The binder covered a largely helical surface of the ribonuclease VapC from Thermococcaceae, where aromatic and aliphatic side chains lay among charged residues and exposed backbone groups.

Target sequence: MKVYVDVNVLYYFLTANEEFGERARDLLERYSGNMITSALTVWQLYILFRRQKTKLNITDILLDLGIEVVPLTMEILRNAERCKKLDFDDALHYATMRAHGIRTILSNDKDFDKVDVERVF

Starting minibinder, 68 residues: MRKYTLEEFFAMSEEELKALLKEAEAAEPKTKRERLNVIQAYVQIKILLQHGGDEEKVRKIFRAVDDN

Predicted complex (target, then binder):
Amino acid sequence: MKVYVDVNVLYYFLTANEEFGERARDLLERYSGNMITSALTVWQLYILFRRQKTKLNITDILLDLGIEVVPLTMEILRNAERCKKLDFDDALHYATMRAHGIRTILSNDKDFDKVDVERVF
Amino acid sequence: MRKYTLEEFFAMSEEELKALLKEAEAAEPKTKRERLNVIQAYVQIKILLQHGGDEEKVRKIFRAVDDN
Repeated sequence: MKVYVDVNVLYYFLTANEEFGERARDLLERYSGNMITSALTVWQLYILFRRQKTKLNITDILLDLGIEVVPLTMEILRNAERCKKLDFDDALHYATMRAHGIRTILSNDKDFDKVDVERVF
Repeated sequence: MRKYTLEEFFAMSEEELKALLKEAEAAEPKTKRERLNVIQAYVQIKILLQHGGDEEKVRKIFRAVDDN
């Protein structure tokens, strides 16, 4: 069963976040080989590290983690625009999950409790 | 490769960090847990080296919360 990986879990793991890093690590270990995320997530990670003047090859890191990265399509964008319960970035993640039949998201963002997905964190 | 703590990385010299980075780059992890250790070490050493070992700046990066 594939799960969708949100940007915050990846960021907590990569930085060994003091509060959430071990929790994120445990999730990535548990779901290894069954993880998918969006090209949007790759962009969000680049932005987060760029704000800290840090350069990392995010695509290589995600490949090494065994996370499948799927494209951000026009169909996903249009479906995200129709989602009224989430801000647009979260709506894009949600629309991507629906496009790939994924029902579980690894995320610390409680806003995903507003839609019909299982949030694990 | 075992899991390293941030404090262990801060205690290393630049030469030690570069040597460990080469080890991480050459690693062939045998378990899922080992793979995570290698990836995390790679990322954290790269961050440390890019910031000249500025401990305060690096700790700020590692305390940052994602604003999604």

The binder's third helix lay along target F13, L14, L28 and L65, while its fourth reached target N8, Y11, T15 and Q52. All structures were computed rather than measured, and each swap's effect was inferred from the predicted interface. Each design was built on and compared with the template, meaning the best sequence up to that point.

## Design 1: K32I/V43I/Q44Y/A64S

Following K32I/V43I/Q44Y/A64S, the binder was predicted to bind more weakly. Its I32 and I43 touched more of the target, but Y44 traded a hydrogen bond to the target's T15 backbone for packing, and S64 lost alanine's contacts with target Y11 and N17. Those losses may have outweighed the gains, though no swap was tested alone. The start remained the template.

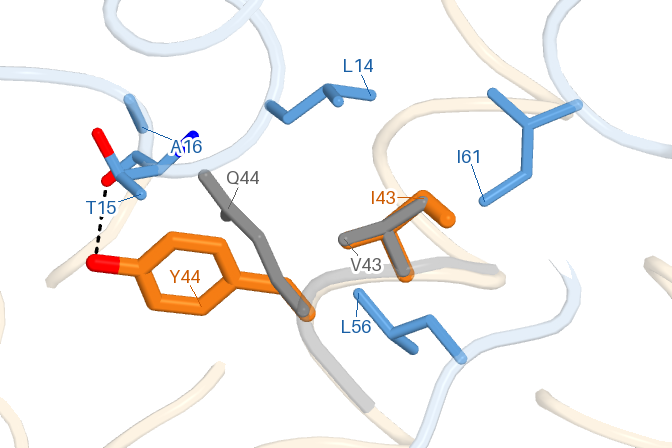
V43I and Q44Y beside target L14, T15, A16, L56 and I61, with old side chains gray, new ones orange and target residues blue. Here and below, any dashes link polar atoms that lie close in one sampled model; a bond that most other predictions lack is treated as absent in the text.

## Design 2: N37D

My guess from the prediction was that N37D left binding about unchanged. A hydrogen bond to target R25 became a salt bridge, but pairing charges also means stripping water from them, which may have cancelled the benefit. The template kept N37.

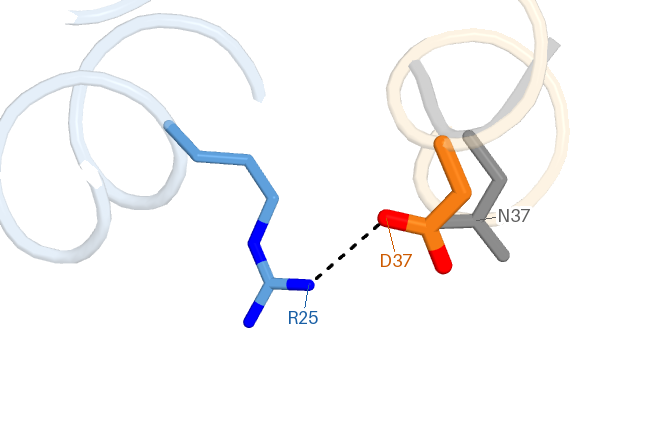
N37D beside target R25.

## Design 3: V58H

With V58H in place, the modelled binder plausibly bound better, and this became the template. Neither valine nor histidine at this fourth-helix position touched the target consistently. Elsewhere, binder R33 and Q44 gained hydrogen bonds to target R25 and L14 while other interactions lapsed, so the contacts offered no clear explanation.

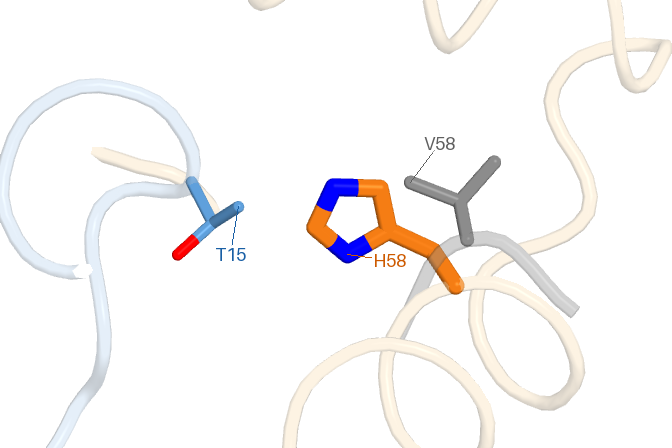
V58H shown with target T15.

## Design 4: V43A

Following V43A, predicted binding was about as strong as before. Alanine still touched target L14 but fell short of target I61, against which binder Y42 now rested. That neighbour may have compensated for the smaller side chain. V43 stayed.

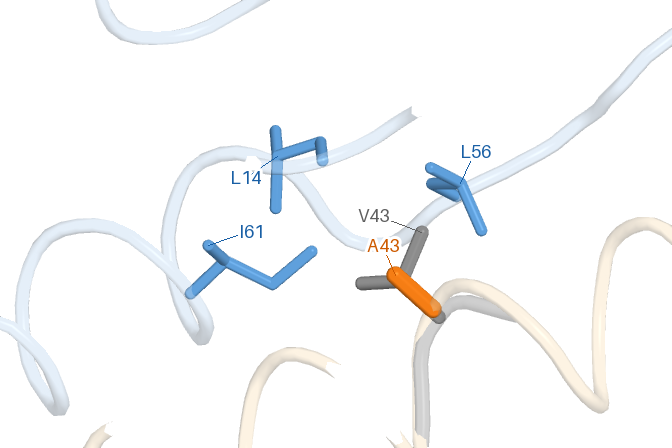
V43A near target L14, L56 and I61.

## Design 5: F62A

My reading was that F62A strengthened predicted binding, and it was carried forward. The phenylalanine had leaned on target T15. With alanine, the backbone at binder positions 62 and 61 hydrogen-bonded to target N17 and Y11, respectively. Both bonds had also appeared in the starting design, so the ring did not forbid them, but a small side chain may have made that close approach easier.

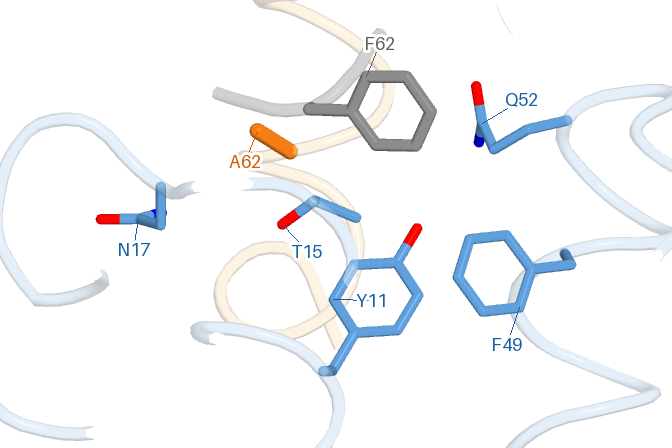
F62A among target Y11, T15, N17, F49 and Q52.

## Design 6: K3Y

With K3Y in place, the binder was expected to bind about the same. This loop lysine had paired with target E22 while sitting near the like charge of target R25. Tyrosine stayed against R25 and removed both attraction and repulsion, perhaps an even trade. The template kept K3.

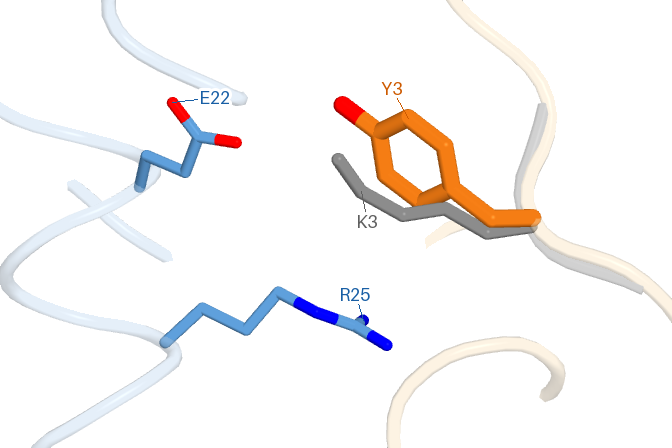
K3Y beside target E22 and R25.

## Design 7: L6M/L36F/H51Y/V65T

Following L6M/L36F/H51Y/V65T, computed binding was far weaker, and the template stood. Binder M6 still met target A16, and F36 extended leucine's reach to target S32 and L65. However, binder Y51 lost histidine's contact with target K53 and its hydrogen bond to T54, while binder T65 no longer touched target N8 or Y12. Either loss, or crowding by the new phenylalanine, could have contributed.

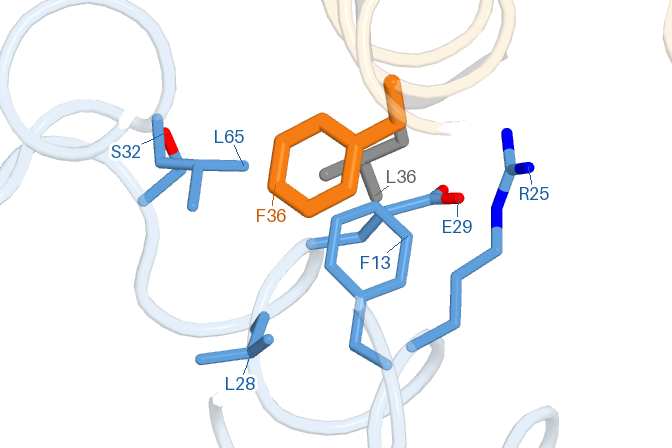
L36F among target F13, R25, L28, E29, S32 and L65.

## Design 8: A62S

I judged from the prediction that A62S left binding essentially unchanged. Serine preserved the backbone hydrogen bond to target N17, consistent with small size mattering more here than polarity. The template retained alanine.

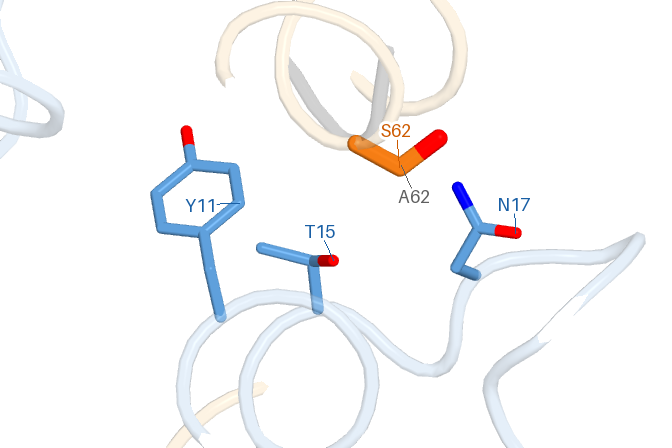
A62S near target Y11, T15 and N17.

## Design 9: R63E

With R63E in place, the modelled binder plausibly bound much as before. Arginine had only grazed target N17 in this template, and glutamate found no lasting partner, so the charge reversal probably had little to disturb. It was not kept.

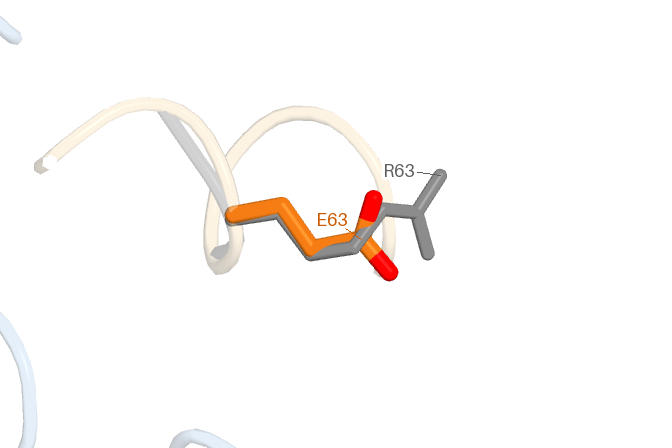
R63E, with no target residue near enough to be drawn.

## Design 10: K3E/A64D/V65I/D66L

Following K3E/A64D/V65I/D66L, predicted binding weakened, and the swaps were dropped. Binder E3 and D64 formed salt bridges with target R25 and R51, respectively, and binder I65 kept valine's contacts. Against that, binder position 64 left target Y11, L66 could not replace aspartate's hydrogen bond to target Y12, and binder N37 lost its bond to R25. The new charge pairs apparently did not cover those costs, though the individual effects could not be separated.

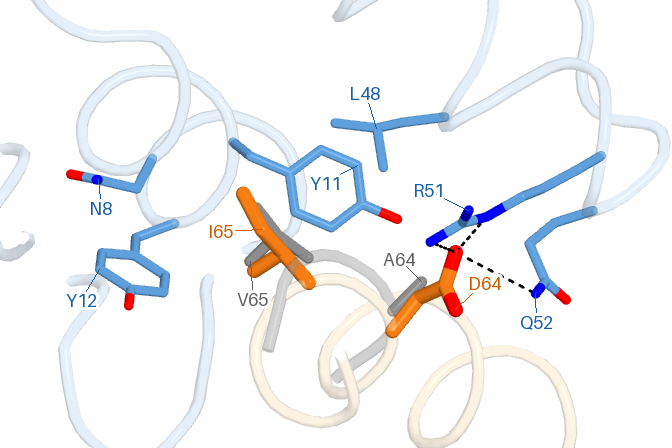
V65I and A64D with target N8, Y11, Y12, L48, R51 and Q52.

## Design 11: Q40F

My guess was that Q40F left predicted affinity about where it was. Glutamine had hydrogen-bonded to the backbone of target F13. The ring gave up that bond but spread across target F13, A16 and R25, so broader packing may have balanced the polar loss. The template did not change.

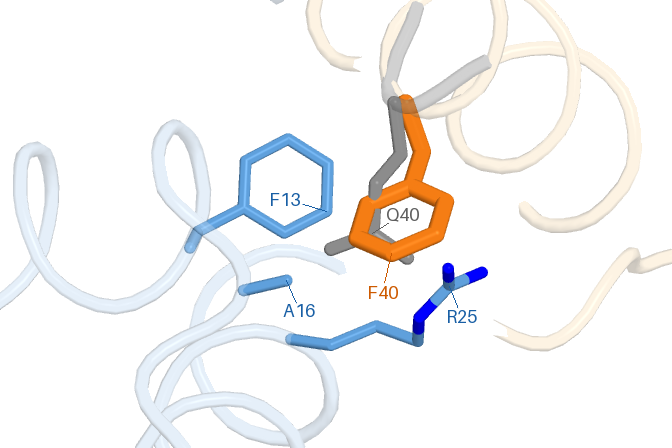
Q40F beside target F13, A16 and R25.

## Design 12: R59K

With R59K in place, computed binding looked much the same. Arginine had made a salt bridge with target E18, which the shorter lysine scarcely reached, suggesting that this pair contributed little. R59 stayed.

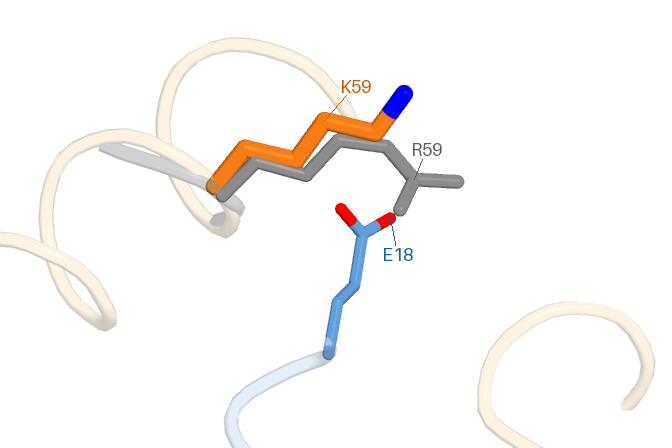
R59K near target E18.

## Design 13: R33Q

Following R33Q, the binder was predicted to bind about as strongly as before. Glutamine still lay against target E29, replacing the salt bridge with a hydrogen bond, and its backbone still bonded to target R25. A positive charge seemed dispensable here, and the template stayed as it was.

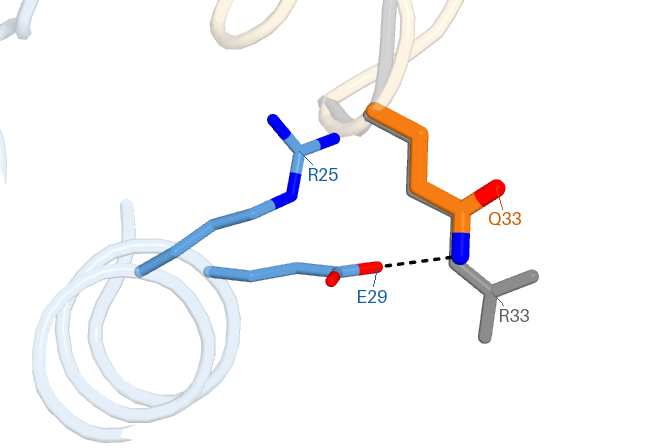
R33Q beside target R25 and E29.

## Design 14: K3E/L6V/R59N/D66E

My reading was that K3E/L6V/R59N/D66E weakened modelled binding, and none of it was retained. Binder E3 again paired with target R25, but V6 only brushed target A16 and N59 lost touch with target E18. Binder E66 gave up the hydrogen bond to target Y12 and sat near the negative charge of target E19. Both designs that replaced binder D66 fared worse, although both also carried K3E and other swaps.

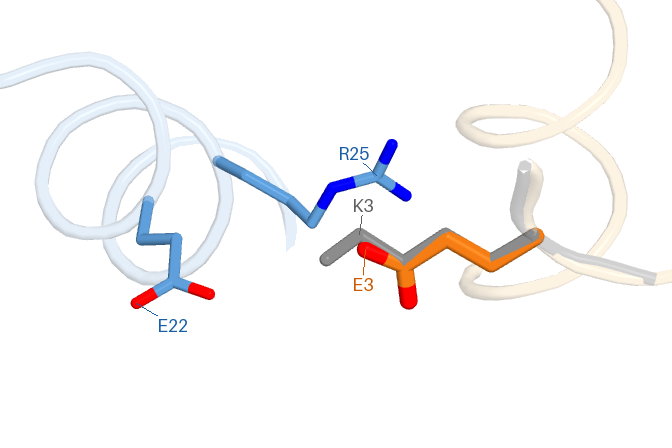
K3E beside target E22 and R25.

## Design 15: K32V/R33M/Q40W/V65Y

With K32V/R33M/Q40W/V65Y in place, the binder was predicted to bind better and became the template. Its V32 and M33 rested against target E29, and its W40 covered target F13, A16 and R25. Binder Y65 kept all of valine's partners, reached target V7 and hydrogen-bonded to target N8.

Tyrosine's ring and hydroxyl seemed well suited to that partly polar patch. Since Q40F had met the same residues as the tryptophan without benefit, I suspected a contribution from Y65, but no design isolated it.

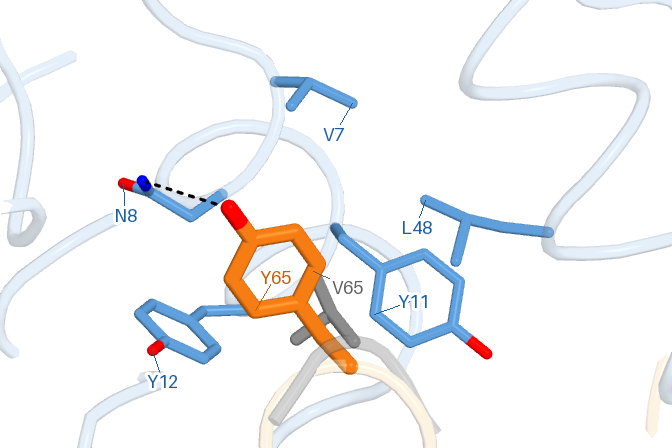
V65Y among target V7, N8, Y11, Y12 and L48.

## Design 16: A62R

Following A62R, expected binding was weaker, so alanine stayed. Arginine kept the backbone bond to target N17, reached target A16 and formed a salt bridge with target E18, while binder V43 lost contact with target I61. The local contacts alone did not explain the decline. Taken with phenylalanine, alanine and serine, the result suggested that bulk here carried a cost, perhaps in how the helix settled.

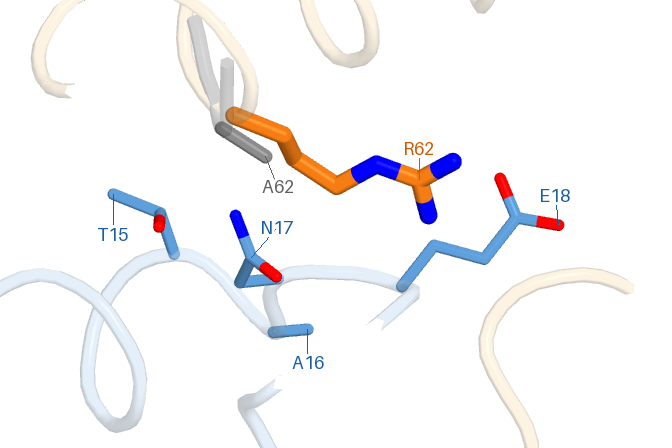
A62R beside target T15, A16, N17 and E18.

## Design 17: I39Y/R59N/I61W/R63S

I took I39Y/R59N/I61W/R63S to weaken predicted binding greatly, and the template stood. The binder could not be placed reliably, leaving no new contacts to interpret. In the template, its R59 and R63 had only skimmed the target, whereas its I39 lay against target D64 and L65, and its I61 met target Y11 and Q52. Large rings at those engaged positions were my main suspects, though that remained an inference.

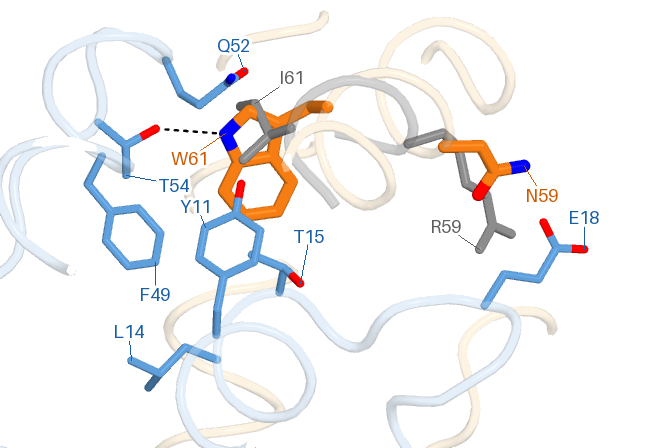
I61W and R59N with target Y11, L14, T15, E18, F49, Q52 and T54.

## The best design and what the target favored

Design 15 ranked highest, far above the start, and its interface was confidently predicted. It carried K32V/R33M/Q40W/V58H/F62A/V65Y.

Final sequence: MRKYTLEEFFAMSEEELKALLKEAEAAEPKTVMERLNVIWAYVQIKILLQHGGDEEKHRKIARAYDDN

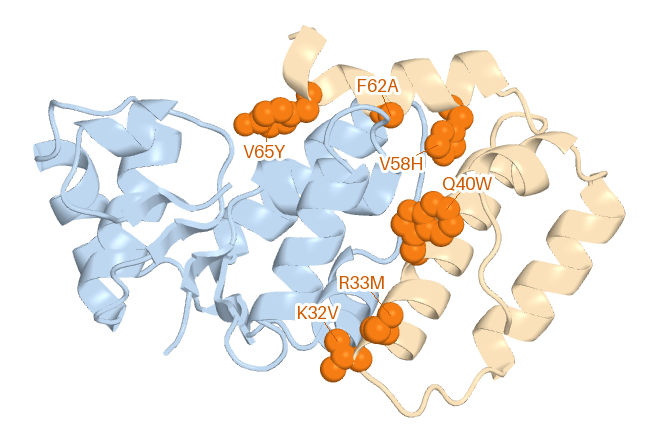
The whole final complex, with the target pale blue, the binder pale orange and side chains that differ from the start as orange spheres.

The predictions favored a nonpolar face on the binder's third helix, with L36, I39, W40 and V43 covering the target surface around F13, L14, L28 and L65. Polar binder residues Q44, Q50 and H51 supplied hydrogen bonds to the target's backbone. On the fourth helix, the clearest preferences were histidine over valine at 58, for reasons unknown, and a small residue at 62, whose backbone met target N17. Evidence from combined swaps also favored isoleucine at binder position 61, tyrosine at 65 against target N8, Y11 and Y12, and aspartate at 66 bonded to target Y12.

Single swaps at binder positions 3, 33, 37, 59 and 63 mattered little, and new salt bridges brought no evident gain. The predictions favored avoiding bulk at binder position 62 and, less certainly because those swaps came in groups, avoiding aromatic rings at 36, 39 and 61 or the replacement of H51 and D66.